# An antibody Fv against the Tube death domain

The target is the death domain of Tube, an adaptor protein in the Toll pathway of Drosophila melanogaster. The site combines a loop with exposed backbone and a helical face whose hydrophobic side chains lie among acidic ones.

Target sequence: YSRNTELRRVEDNDIYRLAKILDENSCWRKLMSIIPKGMDVQACSGAGCLNFPAEIKKGFKYTAQDVFQIDEAANRLPPDQSKSQMMIDEWKTSGKLNERPTVGVLLQLLVQAELFSAADFVALDF

Starting Fv: VH: QVQLQQSGPRLVRPSQTLSLTCAISGDSKHIRLYLWSWIRQSPSRGLEWLGRTGLDGNWPNDYAVSVKSRITVNPDTSRNQFTLQLNSVTPEDTALYYCARENYINFALDIWGQGTLVTVSS VL: QSALTQPASVSGSPGQSITISCTGTSSDAKYLKFASWYQQHPDKAPKVLLYEVSQRPSGVSSRFSGSKSGNTASLTISGLQAEDQADYHCSSLASRRILVFGGGTKLTVL

Co-folded model of the target and the binder:
Amino acid sequence: YSRNTELRRVEDNDIYRLAKILDENSCWRKLMSIIPKGMDVQACSGAGCLNFPAEIKKGFKYTAQDVFQIDEAANRLPPDQSKSQMMIDEWKTSGKLNERPTVGVLLQLLVQAELFSAADFVALDF
Amino acid sequence: QVQLQQSGPRLVRPSQTLSLTCAISGDSKHIRLYLWSWIRQSPSRGLEWLGRTGLDGNWPNDYAVSVKSRITVNPDTSRNQFTLQLNSVTPEDTALYYCARENYINFALDIWGQGTLVTVSS
Amino acid sequence: QSALTQPASVSGSPGQSITISCTGTSSDAKYLKFASWYQQHPDKAPKVLLYEVSQRPSGVSSRFSGSKSGNTASLTISGLQAEDQADYHCSSLASRRILVFGGGTKLTVL
Repeated sequence: YSRNTELRRVEDNDIYRLAKILDENSCWRKLMSIIPKGMDVQACSGAGCLNFPAEIKKGFKYTAQDVFQIDEAANRLPPDQSKSQMMIDEWKTSGKLNERPTVGVLLQLLVQAELFSAADFVALDF
Repeated sequence: QVQLQQSGPRLVRPSQTLSLTCAISGDSKHIRLYLWSWIRQSPSRGLEWLGRTGLDGNWPNDYAVSVKSRITVNPDTSRNQFTLQLNSVTPEDTALYYCARENYINFALDIWGQGTLVTVSS
Repeated sequence: QSALTQPASVSGSPGQSITISCTGTSSDAKYLKFASWYQQHPDKAPKVLLYEVSQRPSGVSSRFSGSKSGNTASLTISGLQAEDQADYHCSSLASRRILVFGGGTKLTVL
């Protein structure tokens, strides 16, 4: 994969493995809480951006209520279903054309959320 | 905005410990999102990455195989600094030493200190 | 350890294009996606020119471009200028999280 690969194009097994990492200590909540509206994360990536964090201009895509709804939906599923998988599936398909998240956006947000294990997996194993 | 300032002795005797400090200044509120590295340069070996640390302990320390048994890179988050310790030095450790900021995602070294020439001799 | 091989020197005339190669071992080809390039003028610290093979930091001229094929990363400098005369270093991972540099290339502008 490249940084511009959309998350919806990432193979299911790779998403599954990422979701298992993010299930640890409910780390998916940290990630979901910092996902920006629209294209804000890409604003620092003109010819490439080495600085963190990216400035978020339009606020966050998901509210505390949205996080709660993931919890409630997951509680109605078999216990081997991943809350992180549900969150990623929602996020990767959300938004308008050209506003869908990429591997690069995922990596940047994982580092900003200080999710080391997940960031390492995506950076080195994707 | 971010600047790296190095300090430490320029002459070290064989078998002693080489110690260098790198101070991070400028926009320091984001420094815990980066890795912080030491690199050295000599005419015979060129640039040689030695190792890295994270300032908050959330990120792994990694060291080059060639020095792994002798090196420690330590964060000092309260002072926005990190240090290099290289034990049991020989004249082969004579080099120009740099600290640098390393990007966790792509491993680019995008900000470098000014360099410190360390001579190891009797 | 030098796991990356660069030519010791290259030369070119003003206005020409030159390419500097950086070749890893075949077992490290998957890590070459992390190739970076640094420019170093005499008595100065290196400065990053490219990261992730081809990405330019803000403020780096578009005359610098990068590519990768197999186990070789390449830096191309177009429209060669006198101030491009410097040493050029590539870096990549030799193994998981272990960073290495090439031997360096001296560019002479004639």

Every structure and outcome here is a computed view of the interface, not a lab measurement. Numbering runs sequentially along each chain and follows no antibody scheme. Binder residues are marked VH or VL, and unmarked residues belong to the target. Each round modifies the template, meaning the best design so far.

## CDR-L3 and the acidic patch

Round 1 is VL Arg96→Phe. The arginine forms salt bridges with the target's Asp120 and Asp125 and rests against Leu124. The prediction classes this mutant as strongly affinity-reducing. No reliable pose emerges, so the new contacts are unknown. A phenyl ring cannot pair with carboxylates, which makes lost charge pairing the likely cause.

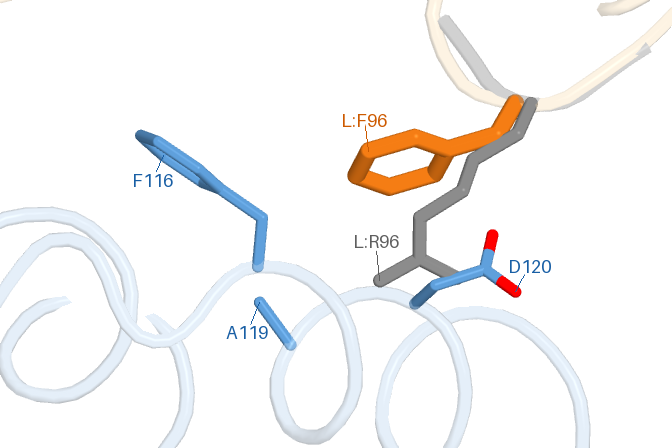
VL Arg96→Phe, with the old binder laid onto the new pose: old side chain gray, new one orange, and target Phe116, Ala119 and Asp120 blue. Each close-up shows one of several predicted models, with close polar atoms joined by dashes; some don't hold up in repeat predictions, and the text doesn't count them.

Round 2 combines VL Phe34→Leu/Arg97→Gly. Both original side chains lie against Leu124, and the arginine also pairs with Asp120. With these in place, the target is predicted to be engaged far worse than by the template. The pose is again uncertain. Less cover over Leu124, a missing charge and a floppier loop could all contribute, but their effects cannot be separated.

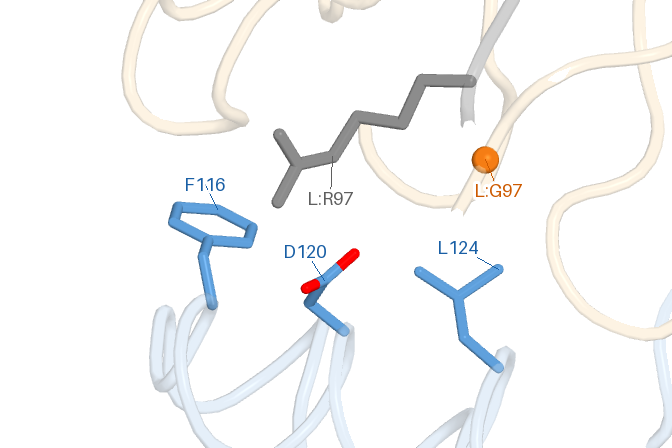
VL Arg97→Gly beside target Phe116, Asp120 and Leu124.

## The target's loop and the edges of the site

Round 3 tries VH Asn103→Tyr/VL Glu52→Gln. The asparagine hydrogen-bonds to the Leu50 backbone, while the glutamate lies against Arg3 in a salt bridge. We'd expect this variant to bind more weakly than the template. The pose shifts: the tyrosine reaches Ser45, Gly46 and Gly48, the glutamine only grazes Arg3, and VH Leu33 and VH Tyr34 stop packing against Phe52. Either the added bulk or the lost charge might be responsible.

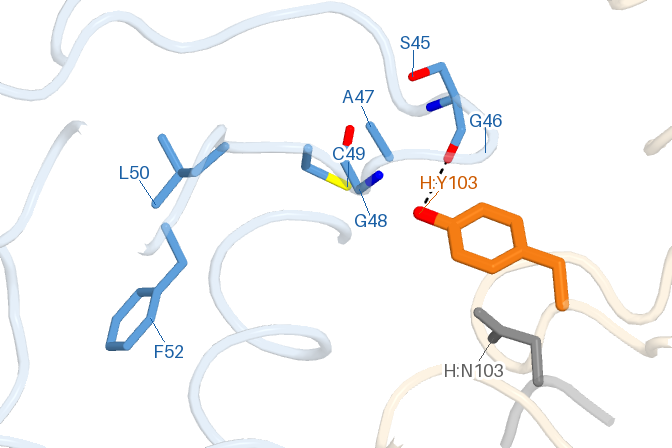
VH Asn103→Tyr with target residues Ser45 through Leu50 and Phe52.

Round 4 is VH His30→Phe/Asn106→Phe. The histidine sits on Pro53, and the asparagine just brushes Arg3 and Leu50. Put simply, the pair is predicted to make this binder stick less tightly. VH Phe30 meets Phe52 and Pro53, and VH Phe106 meets Leu50, but VH Leu33 loses Val111. The new rings may gain their contacts at the expense of the existing fit.

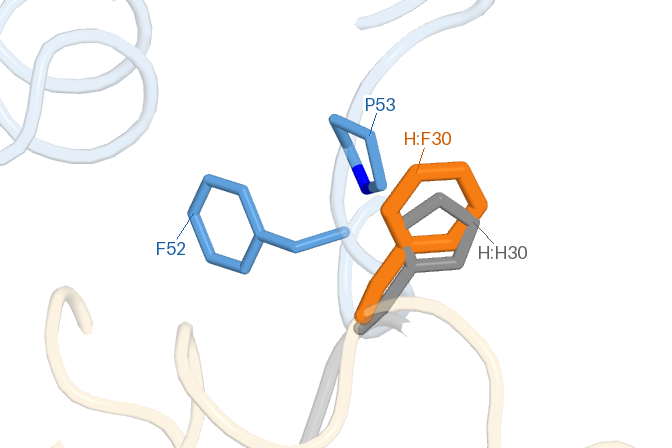
VH His30→Phe beside target Phe52 and Pro53.

Round 5 makes the substitution VH Arg32→Lys, at a residue salt-bridged to Glu114. Its computed classification is affinity-neutral, and the template stays. Lysine keeps the bridge, suggesting that either positive side chain serves here. Some contacts shift elsewhere, including VL Phe34 leaving Leu124, without a net cost.

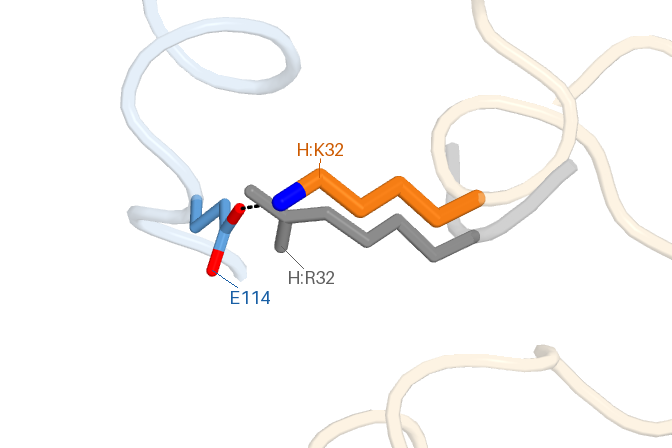
VH Arg32→Lys beside target Glu114.

Round 6 pairs VH Asn58→Lys/VL Glu52→Trp. The asparagine hardly reaches Glu114 and Phe116, while the glutamate is the partner of Arg3. With both substitutions, modelled engagement is far poorer than the template's. There is no dependable pose to inspect. As in round 3, the acid facing Arg3 is gone, which is a plausible cause, though neither round isolates it.

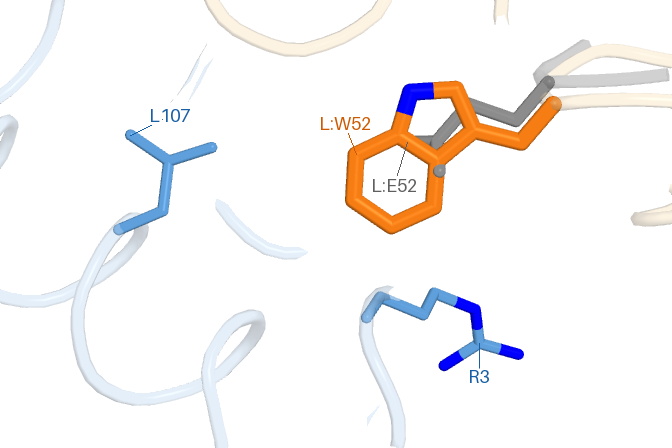
VL Glu52→Trp with target Arg3 and Leu107.

## CDR-H3 and its neighbours

Round 7 is VH Tyr104→Trp/VL Lys33→Ile. The tyrosine lies against Ala119 and Asp120 and hydrogen-bonds to the latter, and the lysine skims Ala123 and Phe126. We'd expect much weaker binding than the template's. The complex has no well-defined pose. The larger indole may not fit, but the loss of the lysine could also matter.

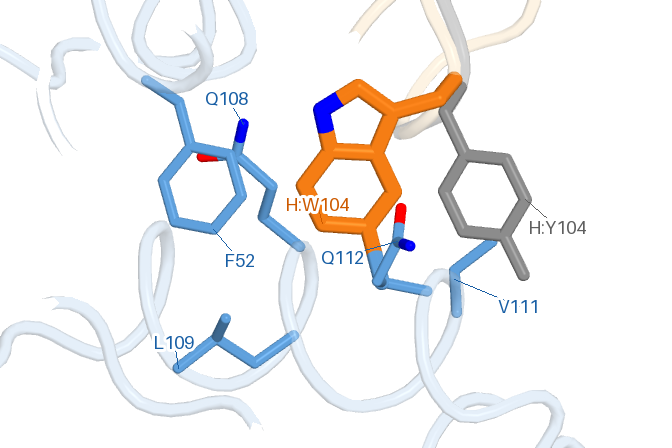
VH Tyr104→Trp, with the old binder laid onto the new pose, near target Phe52, Gln108, Val111 and Gln112.

Round 8 is VH Asp56→Asn/Tyr104→Arg. The aspartate sits near the similarly charged Glu114, and the tyrosine contacts Ala119 and Asp120. In short, the binder is predicted to stick more tightly, and this variant becomes the template. VH Asn56 lightly touches Phe116, VH Arg104 leans on that ring, and the VH Ile105 backbone gains a hydrogen bond to Arg3. Removing a repulsion and adding positive charge both plausibly suit this acidic surface, so neither substitution gets sole credit.

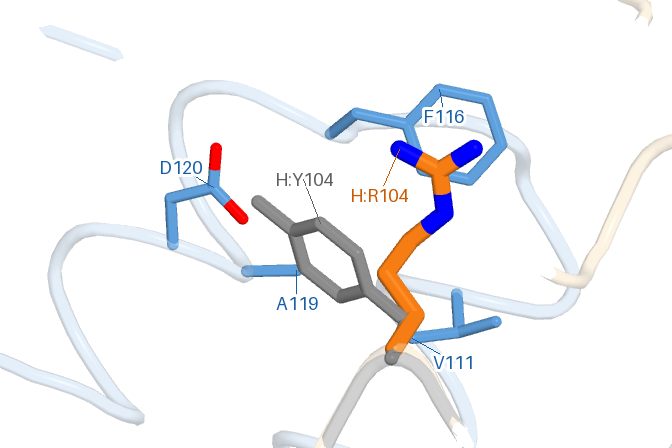
VH Tyr104→Arg with target Val111, Phe116, Ala119 and Asp120.

Round 9 tests VH Ile105→Leu. Besides its backbone bond to Arg3, the isoleucine nestles against Phe52, Leu107 and Val111. The prediction puts this mutant in the affinity-reducing class. Leucine keeps these contacts except for Phe52. Hydrogen bonds also vanish from VH Tyr34 to the Phe52 backbone and from VH Arg101 to Asn51, so moving the side chain's branch point may unsettle the hold on the target's loop.

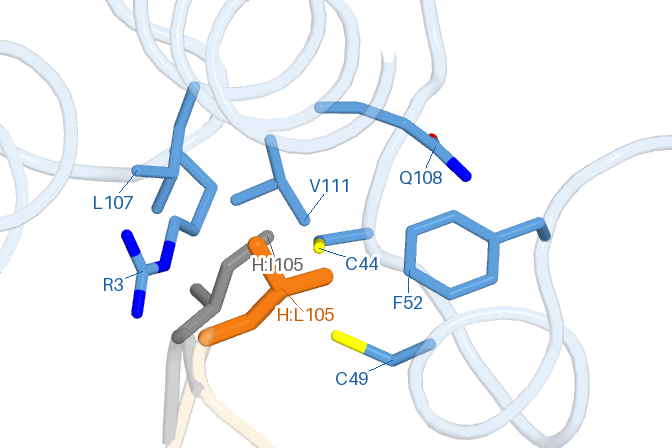
VH Ile105→Leu with target Arg3, Phe52, Leu107 and Val111.

Round 10 is VL Lys33→Arg, where the lysine makes only glancing contact with Ala123 and Phe126. With arginine in place, predicted engagement is about as good as the template's, and the substitution is not kept. Arginine hydrogen-bonds to the backbone of Ala123 and Leu124. Losses elsewhere, including VH Leu33 against Val111, may cancel that gain.

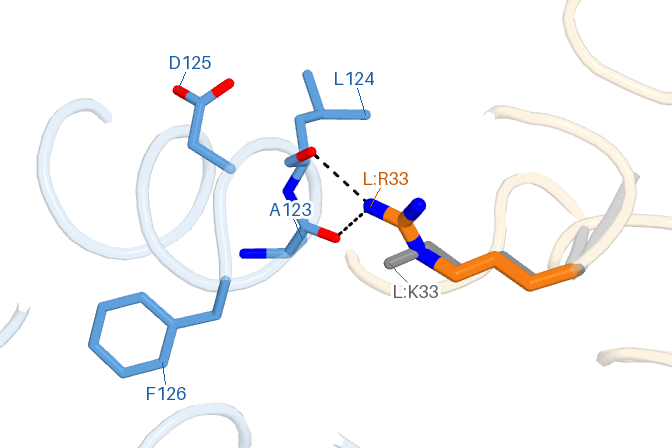
VL Lys33→Arg beside target Ala123 through Phe126.

Round 11 tries VL Arg56→Leu, at a residue that scarcely reaches Ala47. We'd expect binding on par with the template, which is retained. Leucine finds no lasting contact, consistent with a peripheral position. The salt bridge from VL Arg97 to Asp120 also drops out, so that pairing may be dispensable here.

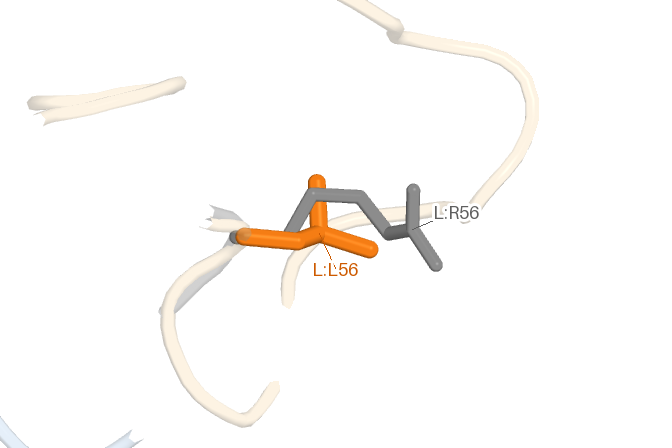
VL Arg56→Leu, with no target residue close enough to draw.

Round 12 takes VH Asn103→Tyr alone. In this template, the asparagine hydrogen-bonds to the backbone of Cys49 and Leu50. Put simply, the modelled grip is slightly looser. Tyrosine keeps the Leu50 bond, packs against that residue and bonds to Asn51. However, the VH Tyr34 and VH Arg101 bonds lost in round 9 disappear again, suggesting that the ring displaces its neighbours' interactions.

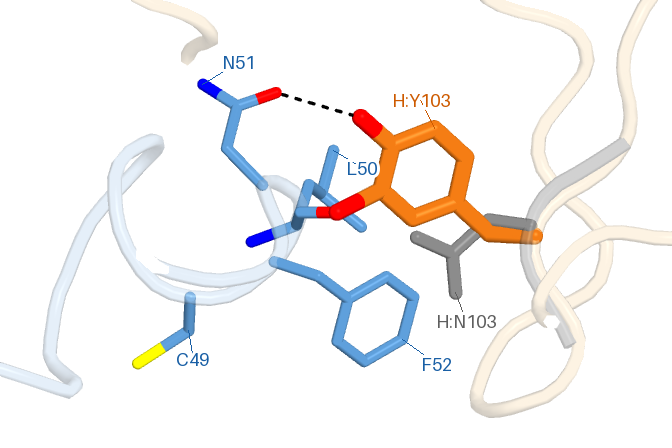
VH Asn103→Tyr beside target Cys49, Leu50, Asn51 and Phe52.

Round 13 is VL Tyr51→Val. This framework tyrosine rests on Leu50 and hydrogen-bonds to the Gly46 backbone. The computed verdict is affinity-reducing. Valine still touches Leu50 but has no hydroxyl to offer, and the same VH Tyr34 and VH Arg101 bonds are lost. The tyrosine probably helps position the target's loop against both chains.

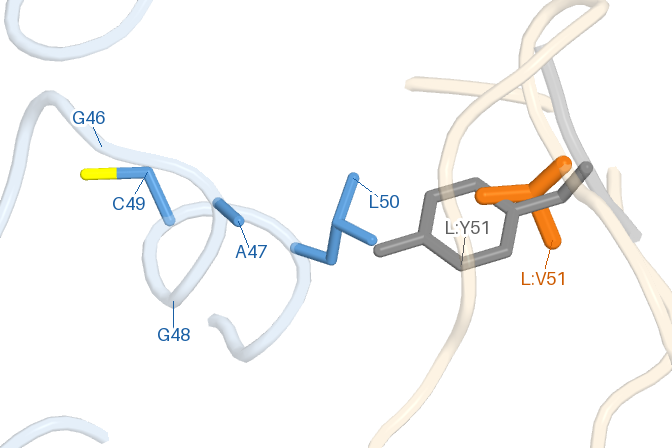
VL Tyr51→Val with target Gly46 through Leu50.

## CDR-H2 and the helical face

Round 14 tests VH Leu55→Phe, where the leucine has no persistent target contact. With phenylalanine in place, the target is predicted to be engaged slightly better, and this becomes the template. The ring makes no steady contact either, so the contacts don't explain the small gain.

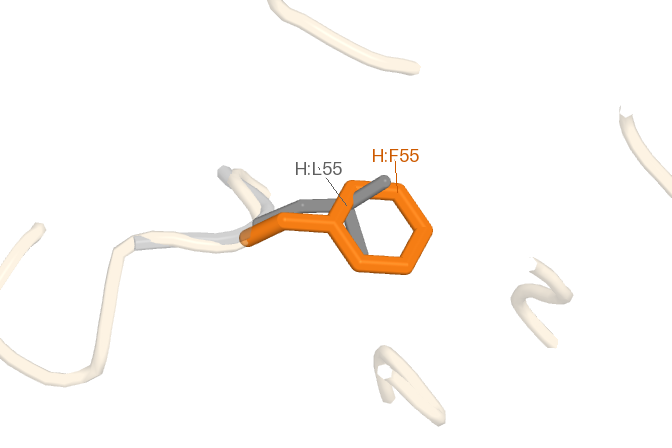
VH Leu55→Phe, with no target residue near enough to show.

Round 15 is VH Trp59→Gln. The tryptophan lies against Phe116 and Asp120. We'd expect stronger binding than the template's, and the substitution is carried forward. Glutamine keeps the Phe116 contact and hydrogen-bonds to Asp120. A flexible amide is probably a better neighbour for that carboxylate than a bulky, mostly nonpolar indole.

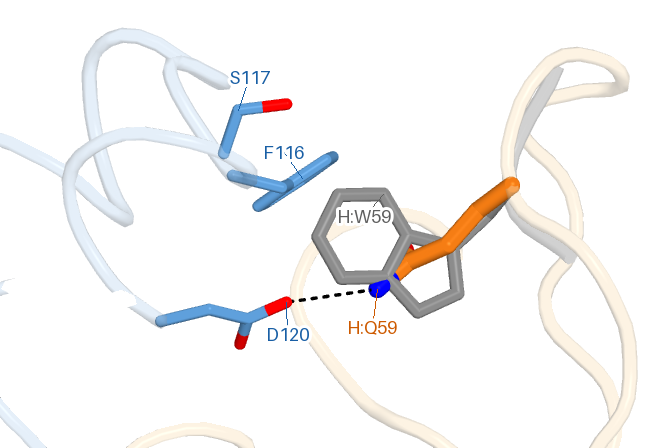
VH Trp59→Gln beside target Phe116, Ser117 and Asp120.

Round 16 tries VH Ile105→Gly, removing the side chain that meets Phe52, Leu107 and Val111. The binder is predicted to stick about as before, so the template keeps isoleucine. The glycine backbone bonds to Arg3, and VH Asn106 gains a bond to the Ala47 backbone. Since leucine costs something here and glycine does not, hydrophobic bulk alone cannot be the explanation. Glycine may let the loop adjust and compensate.

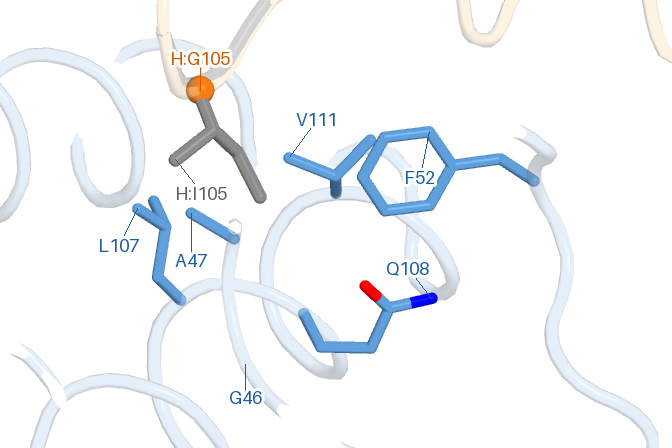
VH Ile105→Gly with target Ala47, Phe52, Leu107 and Val111.

## The interface as a whole

The best design is the round 15 variant, carrying VH Leu55→Phe/Asp56→Asn/Trp59→Gln/Tyr104→Arg. Its predicted binding is far better than the starting Fv's, and its interface is modelled with confidence.

Final Fv: VH: QVQLQQSGPRLVRPSQTLSLTCAISGDSKHIRLYLWSWIRQSPSRGLEWLGRTGFNGNQPNDYAVSVKSRITVNPDTSRNQFTLQLNSVTPEDTALYYCARENRINFALDIWGQGTLVTVSS VL: QSALTQPASVSGSPGQSITISCTGTSSDAKYLKFASWYQQHPDKAPKVLLYEVSQRPSGVSSRFSGSKSGNTASLTISGLQAEDQADYHCSSLASRRILVFGGGTKLTVL

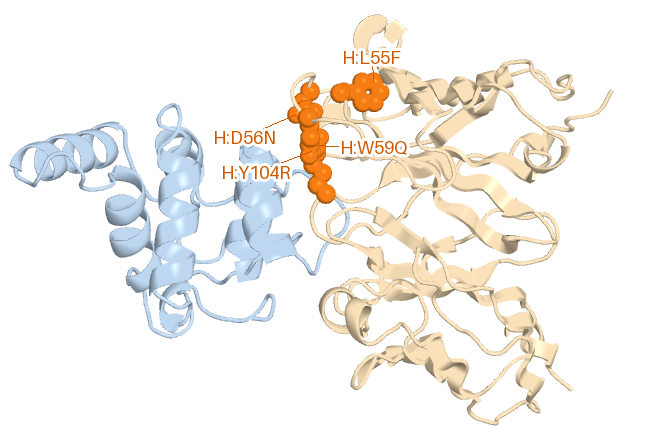
The final complex, with the target pale blue, the binder pale orange and side chains that differ from the start as orange spheres.

Along the target's loop, the predictions favor well-placed hydrogen bonding: VH Tyr34, VH Asn103 and VL Tyr51 to the backbone, and VH Arg101 to Asn51. Nearby, VH Leu33 and VH Ile105 cover Phe52 and Val111, although glycine is tolerated at VH 105.

On the acidic face, they favor positive or neutral polar side chains. That means arginine or lysine at VH 32 for Glu114, arginine at VL 96 for Asp125, and glutamine at VH 59 for Asp120. VH Asn56 and VH Arg104 are favored as a pair beside Phe116, and phenylalanine at VH 55 adds a slight, unexplained benefit.

The predictions argue against phenylalanine at VL 96, valine at VL 51, leucine at VH 105 and, more mildly, tyrosine at VH 103. On the evidence of paired substitutions only, they also favor keeping VL Glu52 opposite Arg3, retaining VL Phe34 and VL Arg97, and avoiding tryptophan at VH 104 or phenylalanines at VH 30 and VH 106. Overall, they favor matching the target's charges and preserving the hydrogen bonds to its loop over adding aromatic bulk at the interface.